# Fitting a minibinder to a ricin B lectin domain

How does a small protein grip a surface that is part charged, part greasy and made largely of loops? This site, on a ricin B lectin domain-containing protein from Actinomycetes, mixes carboxylates and arginines with aromatic rings and glycine-rich stretches of exposed backbone. Each calls for a different kind of partner.

Target sequence: MTIRRWAAAAAAILSVAVLTGSAQAAPTAAPVPSGPVVITNDAHTNYLVPDDTVGNAGTFLQVYYRQDHPFPRTFQFEQVNGRPGIFHWKSARTGNCADARAGEPGGSVYLAACTTNKSQWWILRSTDESPARWVLSPFLNEDVAVTGLFGDDNYAPLRELPNPNSPTTSQMWHFTRQ

Starting binder, a 68-residue minibinder: MENLPKDIKVFIKKARAKDGDKKFWLYIILFEDKNGKKFKKSFTSEKKFKKAVKKLRKQGFKVKPLKN

Here is the predicted structure of the unmutated complex.
Amino acid sequence: MTIRRWAAAAAAILSVAVLTGSAQAAPTAAPVPSGPVVITNDAHTNYLVPDDTVGNAGTFLQVYYRQDHPFPRTFQFEQVNGRPGIFHWKSARTGNCADARAGEPGGSVYLAACTTNKSQWWILRSTDESPARWVLSPFLNEDVAVTGLFGDDNYAPLRELPNPNSPTTSQMWHFTRQ
Amino acid sequence: MENLPKDIKVFIKKARAKDGDKKFWLYIILFEDKNGKKFKKSFTSEKKFKKAVKKLRKQGFKVKPLKN
């Protein structure tokens, strides 16, 4: 049960300790990278990318196999002001924000102009692996995660976590700094 | 569920999907607004998918297969 709440619990702890130098700073969670990353899936190594290859508002996120694609595989995570452990997940090229709407199982993640809407807030959880794997859950529904499916459709839906402590490999992502 | 615009296009398809070693059918409803912006809703249960499609048809939407 602990991994499901790590980012949220760590966020609360970090929030309390920000001014005093956290004694309980999410010591079990890997730090979220501060710069742009490429995101690849643990199950099939495909890239998480916008479906228009640019990152315009109104596109949805998908998985894609080519690493030599010239366009915007990179994302960055920016902490929501005043909410440690909660992030905007942005295209590094366009600055558009990943949006989960209500975070319903089976829904898509799409890019939108950044707003204060909580549909654009993300909770990141790291695994205890080295290098860390990341689970990306909407703030509005922590029981689902971005899932990179392989097959006839290059789709990265929100799917229910089968066990908060044991995401599937398709729900685990590698962040590679650029 | 939010009210959909009456002019939204609604398409359906079935896709073979893989999650780890498990293969399964993914039932997909694709929505496209008049500006070409898209979003998807997917189901792993055919029963839940058919129920969702039936509800859309009762609301007056034309639900078409997505052809390649």
């Amino acid at each position: 049960m602990t991994i499901r709440r790590w980012a949220a619990a760590a966020a609360a702890i970090l929030s309390v300790a920000v001014l005093t130098g956290s004694a309980q700073a999410a010591p079990t969670a890997a730090p979220v990278p501060s710069g742009p990353v490429v995101i690849t899936n643990d199950a099939h190594t495909n890239y998480l990318v916008p479906d228009d290859t640019v990152g315009n508002a109104g596109t949805f996120l998908q998985v894609y196999y080519r690493q030599d694609h010239p366009f915007p595989r990179t994302f960055q995570f920016e902490q929501v002001n005043g909410r440690p452990g909660i992030f905007h997940w942005k295209s590094a090229r366009t600055g558009n924000c990943a949006d989960a709407r209500a975070g319903e199982p089976g829904g898509s993640v799409y890019l939108a102009a950044c707003t204060t809407n909580k549909s654009q807030w993300w909770i990141l959880r790291s695994t205890d692996e080295s290098p860390a794997r990341w689970v990306l859950s909407p703030f509005l529904n922590e029981d689902v995660a971005v899932t990179g499916l392989f097959g006839d459709d290059n789709y990265a839906p929100l799917r229910e976590l089968p066990n908060p402590n044991s995401p599937t490999t398709s729900q685990m992502w590698h962040f590679t700094r650029q | 569920m939010e009210n959909l615009p009456k002019d939204i296009k609604v398409f359906i398809k079935k896709a073979r999907a893989k999650d780890g070693d498990k293969k399964f059918w993914l039932y997909i409803i694709l929505f496209e607004d008049k500006n070409g912006k898209k979003f998807k809703k997917s189901f792993t249960s055919e029963k839940k998918f058919k129920k969702a499609v039936k509800k859309l048809r009762k609301q007056g939407f034309k639900v078409k297969p997505l052809k390649n």

The binder meets the site mainly through three strands. Each mutant is built on, and compared with, the current lead, meaning the best design so far. All structures and binding effects here come from computation, not experiment.

## 1. Lys18→Arg/Asp19→Lys/Lys41→Phe

Should these replacements go into affinity maturation?

Result: No, they are predicted to undermine binding.

In the starting binder, Lys18 lies against the target's Phe150, while Asp19 and Lys41 form salt bridges with the target's Arg159 and Glu104. The mutant has no reliable pose, so its contacts are unknown. Removing both charge pairs is a plausible cause, but the replacements cannot be judged separately.

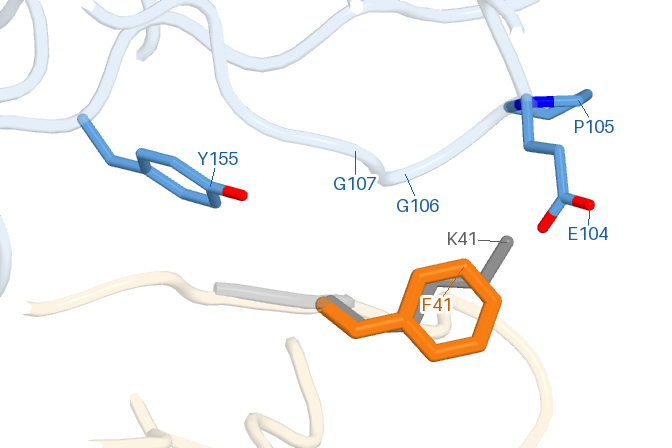
Lys41→Phe, overlaid on the earlier pose near the target's Glu104 and Tyr155, with the old side chain gray, the new one orange and target residues blue. Dashes in these pictures mark polar contacts in a single prediction; the text goes by what most predictions agree on, which may be fewer bonds.

## 2. Lys13→Met

Does this mutant hold onto the target as well as before?

Result: No, it is predicted to hold on less well.

Lys13, on the first strand, forms a salt bridge with the target's Asp153. Methionine has similar reach but no charge, which may explain the loss, although the mutant's placement is too uncertain to confirm it.

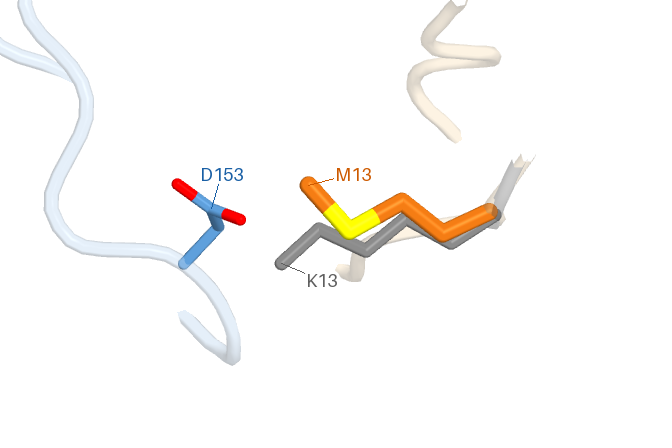
Lys13→Met, overlaid on the earlier pose beside the target's Asp153.

## 3. Ser42→Met

Would this replacement be a step backward?

Result: Yes, modelled binding worsens.

Ser42, on the third strand, hydrogen-bonds to the target's Gly106 through both backbone and side chain. Methionine lacks the hydroxyl and needs more room. No dependable pose emerges, so crowding is only a suspicion.

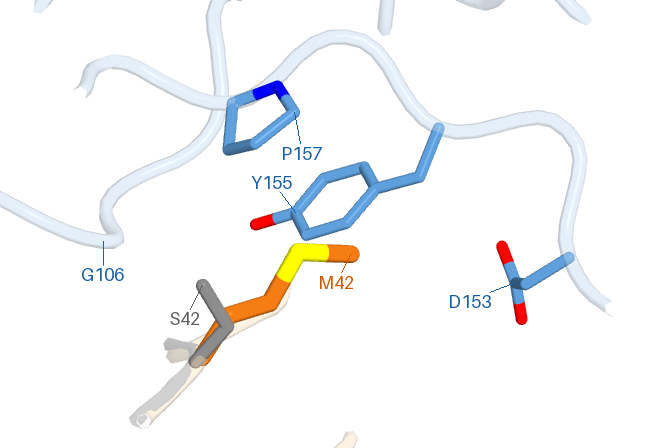
Ser42→Met, overlaid on the earlier pose near the target's Gly106, Tyr155 and Pro157.

## 4. Leu26→Tyr/Lys37→Leu/Lys41→Arg

Does this combination enhance binding?

Result: No, it reduces predicted binding.

In the current lead, Leu26 rests on the target's Leu149, Lys37 touches its Gly58 and Lys41 pairs with its Glu104. Arginine preserves the charge, while the other replacements alter bulk or polarity. Without a trustworthy pose, the cause stays open, and the starting design remains the lead.

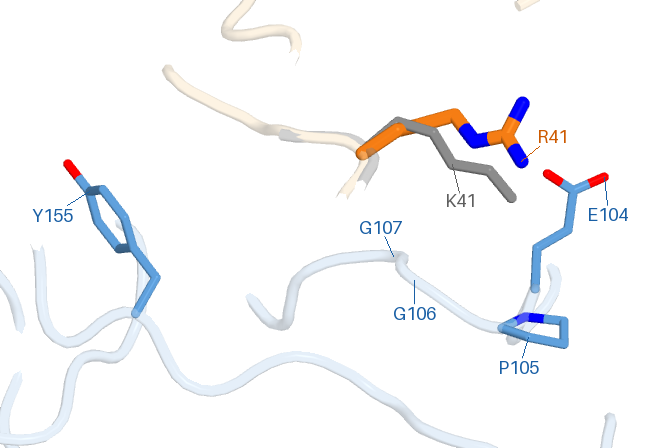
Lys41→Arg near the target's Glu104, Pro105 and Gly106.

## 5. Thr44→Glu

What does this replacement do to affinity?

Result: Predicted affinity increases.

Thr44, in a loop after the third strand, only grazes the target's Arg159. Glutamate is longer and negatively charged, and it forms a salt bridge with that arginine, the likely source of the gain. Another bridge appears between the binder's Lys38 and the target's Asp51. This mutant becomes the current lead.

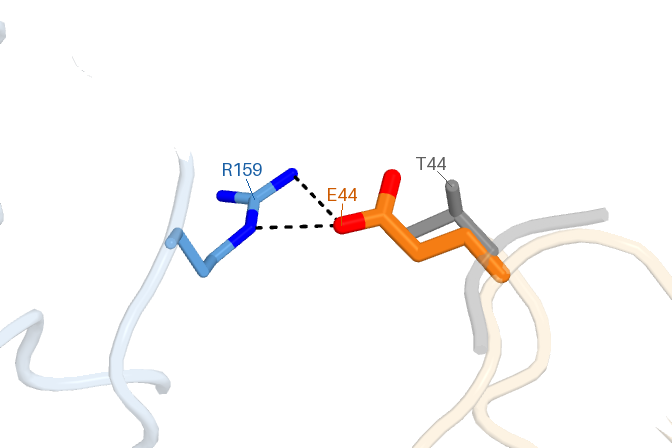
Thr44→Glu beside the target's Arg159.

## 6. Lys40→Phe

Does this mutant outperform the current lead?

Result: Yes, by a large predicted margin.

Lys40, on the third strand, lies against the target's Phe60 and Tyr155 and pairs with its Asp153. Phenylalanine gives up that salt bridge and a hydrogen bond to Tyr155, but keeps the backbone bonds to the target's Ser108 and extends the packing to Ser108 and Pro157.

The binder's Ile28 also shifts from Asp153 to Tyr155, and its Leu30 meets Phe60. A ring probably suits this largely nonpolar patch better than a flexible, charged chain. Phe40 is carried forward.

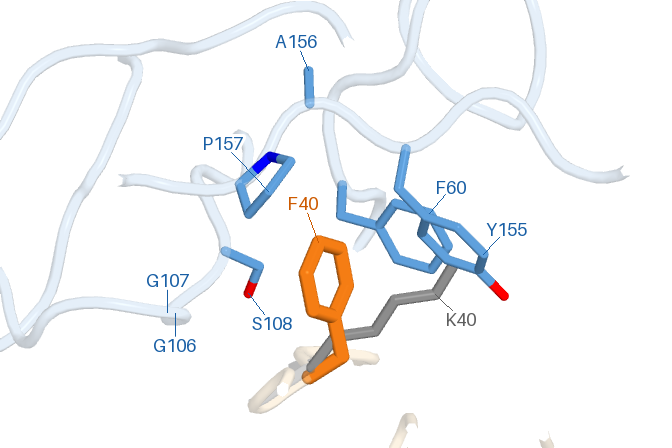
Lys40→Phe among the target's Phe60, Ser108, Tyr155 and Pro157.

## 7. Ser42→Asn

Does this replacement belong in the maturation round?

Result: No, it is predicted to undermine binding severely.

Asparagine keeps the backbone pairing with the target's Gly106 but loses serine's side-chain hydrogen bond. The binder's Leu26, Leu30 and Lys38 also lose contacts with the target's Tyr155, Phe60 and Asp51, respectively. Such scattered losses suggest that the larger side chain nudges the whole sheet out of place.

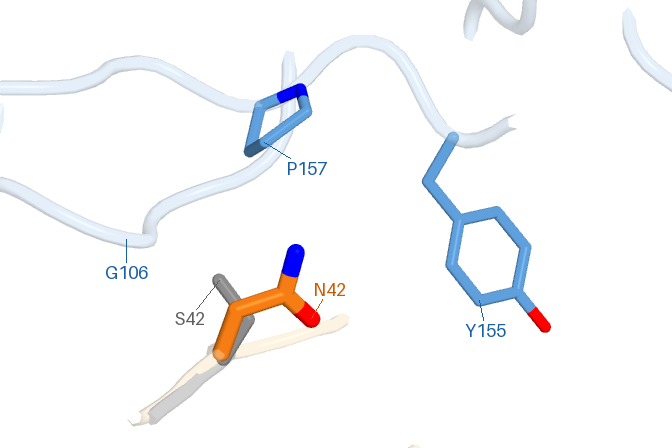
Ser42→Asn near the target's Gly106, Tyr155 and Pro157.

## 8. Leu26→Met

Does this mutant keep its grip on the target?

Result: Not fully, as its modelled binding is weaker.

On the second strand, leucine and methionine both touch the target's Leu149 and Tyr155, so the contacts do not explain the drop. Leucine's branched, less flexible shape may simply fit better.

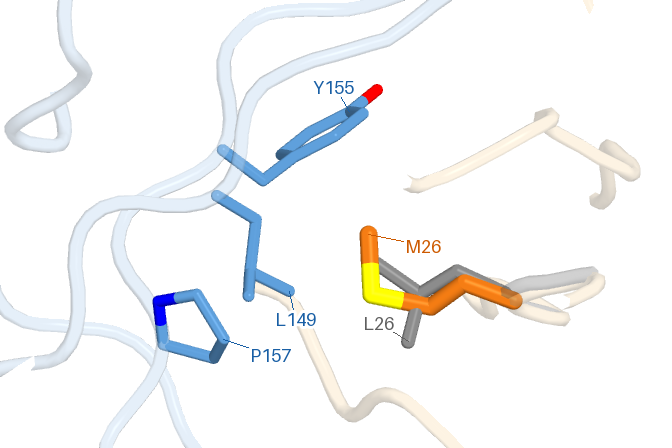
Leu26→Met near the target's Leu149, Tyr155 and Pro157.

## 9. Leu30→Trp

Would this replacement set the binder back?

Result: Yes, predicted binding worsens.

Tryptophan meets the target's Phe60 as leucine does, but its bulk seems to disturb the neighbours. On the same strand, Leu26 loses the target's Leu149. The binder's Lys37 gains contact with the target's Tyr110 but also comes close to its Arg101, a like charge.

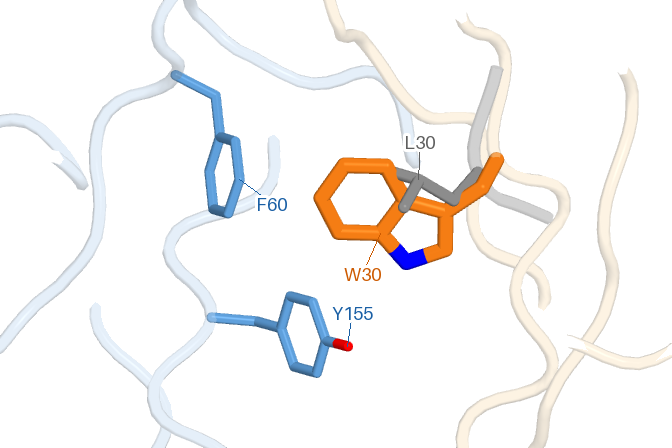
Leu30→Trp beside the target's Phe60 and Tyr155.

## 10. Ala17→Ile/Lys41→His/Leu66→Asp

Do these replacements enhance binding?

Result: No, predicted binding is essentially unaltered.

On the first strand, Ile17 settles against the target's Leu149 and Phe150, which alanine only brushes, though binder residues 16, 18 and 19 lose some packing. His41 drops the salt bridge to the target's Glu104, keeps a hydrogen bond to its Pro105 and leans on its Gly106 and Gly107. Binder position 66 has no lasting target contact either way. Gains and losses may cancel, and the current lead stays.

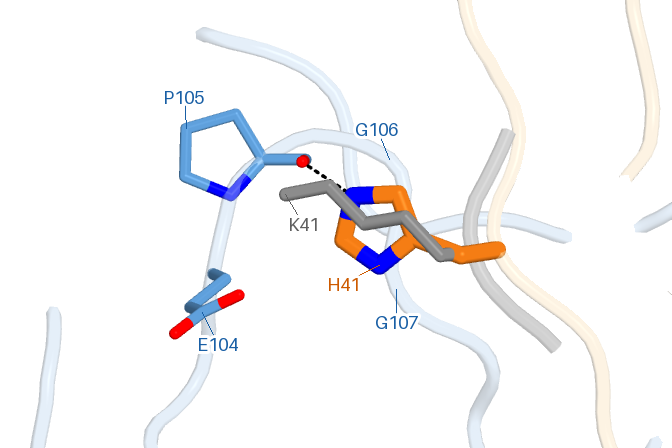
Lys41→His near the target's Glu104, Pro105, Gly106 and Gly107.

## 11. Ser42→Thr

How does this replacement affect affinity?

Result: Computed affinity decreases.

Threonine keeps both hydrogen bonds to the target's Gly106, while the binder's Asp19 shifts its packing from the target's Leu149 to Thr168. A hydroxyl alone is evidently not enough. Methionine, asparagine and threonine are all larger than serine, so limited space is the simplest shared explanation.

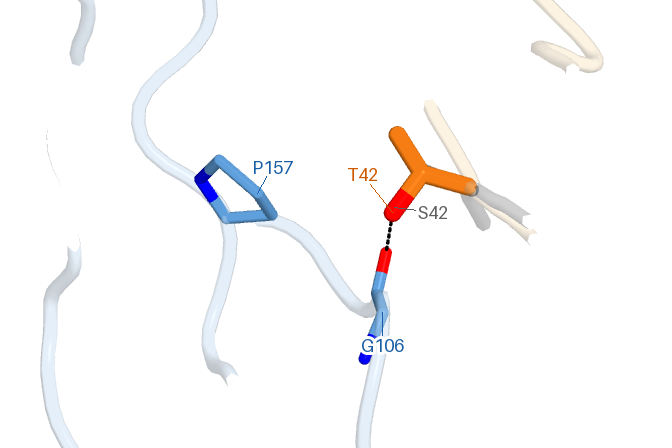
Ser42→Thr beside the target's Gly106 and Pro157.

## 12. Phe11→Tyr/Ala17→Ile/Lys37→Phe

Is it fair to say this mutant beats the current lead?

Result: Yes, it is predicted to bind better.

Ile17 again covers the target's Leu149 and Phe150, while the binder's Arg16 and Lys18 lose some packing. Phe37, on the third strand, keeps lysine's contact with the target's Gly58, adds its Tyr110 and removes a positive charge from the vicinity of its Arg101. Binder position 11 makes no steady target contact before or after.

Extra nonpolar contact is a plausible explanation, but no single replacement can take the credit. All three enter the current lead.

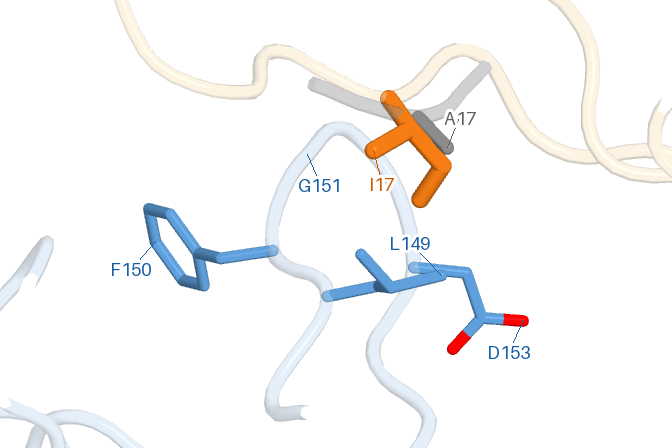
Ala17→Ile near the target's Leu149, Phe150, Gly151 and Asp153.

## 13. Arg16→Lys

Should this replacement go forward into maturation?

Result: It is optional, since predicted binding seems unaffected.

This first-strand position hydrogen-bonds to the target's Asp152 through its backbone, which lysine supplies equally well. The current lead keeps arginine.

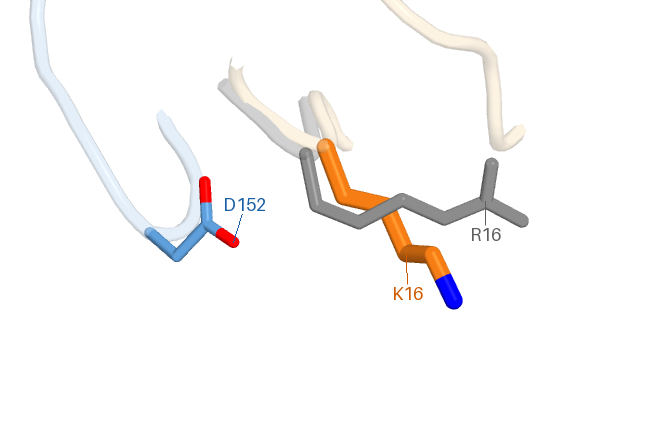
Arg16→Lys beside the target's Asp152.

## 14. Phe40→Lys

Does this mutant hold on as well as the current lead?

Result: No, its predicted hold is far weaker.

Lysine restores the salt bridge with the target's Asp153 but gives up packing against its Ser108 and Pro157. The binder's Leu30 and Ile17 also lose the target's Phe60 and Phe150. This reversal supports the view that the ring is worth more here than the charge pair, so Phe40 stays.

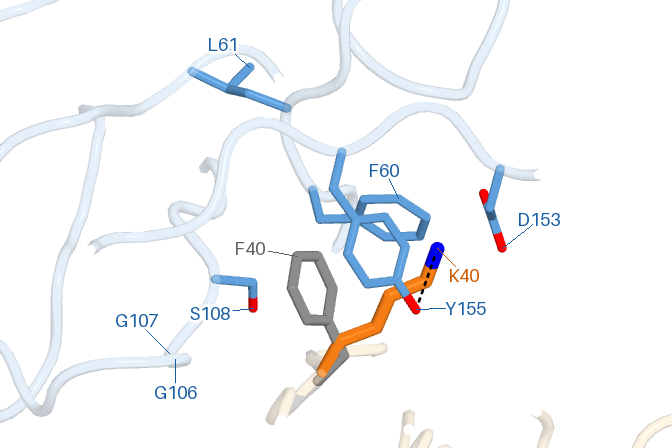
Phe40→Lys among the target's Phe60, Ser108, Asp153 and Tyr155.

## 15. Phe39→Trp

Would this replacement be a step backward?

Result: No, the prediction is more like standing still.

Either ring lies against the target's Arg101 from the third strand, and the larger one finds no new partner. Phe39 is retained.

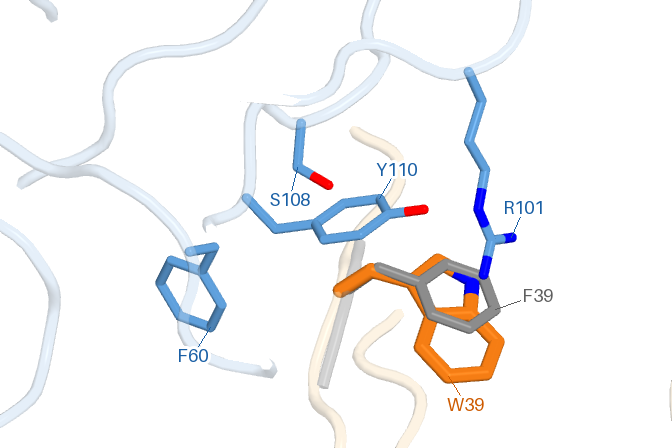
Phe39→Trp near the target's Phe60, Arg101 and Tyr110.

## What this target wants

The best design is mutant 12, carrying Phe11→Tyr/Ala17→Ile/Lys37→Phe/Lys40→Phe/Thr44→Glu. It has a confidently modelled interface and is predicted to bind far better than the start.

Final sequence: MENLPKDIKVYIKKARIKDGDKKFWLYIILFEDKNGFKFFKSFESEKKFKKAVKKLRKQGFKVKPLKN

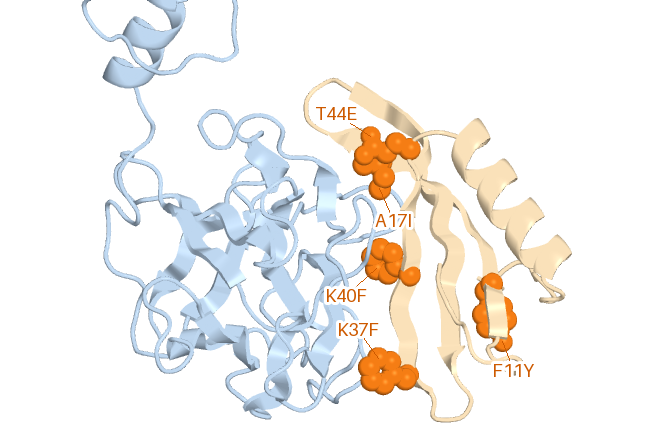
The final complex, with the target pale blue, the binder pale orange and side chains that differ from the start as orange spheres.

The predictions favor a nonpolar centre, above all phenylalanine at binder position 40 against the target's Phe60, Tyr155 and Pro157, supported by leucines at 26 and 30. Ile17 and Phe37 extend that surface, though their benefit is seen only together with Tyr11.

Backbone hydrogen bonds hold the binder's first and third strands to the target, and position 42 does best as a small serine beside the target's Gly106. Around the centre, the models favor complementary charges: the binder's Lys13, Lys38 and Lys41 face the target's Asp153, Asp51 and Glu104, while its Asp19 and Glu44 face Arg159. Of these, only positions 13 and 44 are tested alone. Position 16 accepts arginine or lysine, and 39 phenylalanine or tryptophan.

The predictions argue against enlarging Ser42, placing lysine at 40, removing the charge at 13, or trading the leucines for methionine at 26 or tryptophan at 30.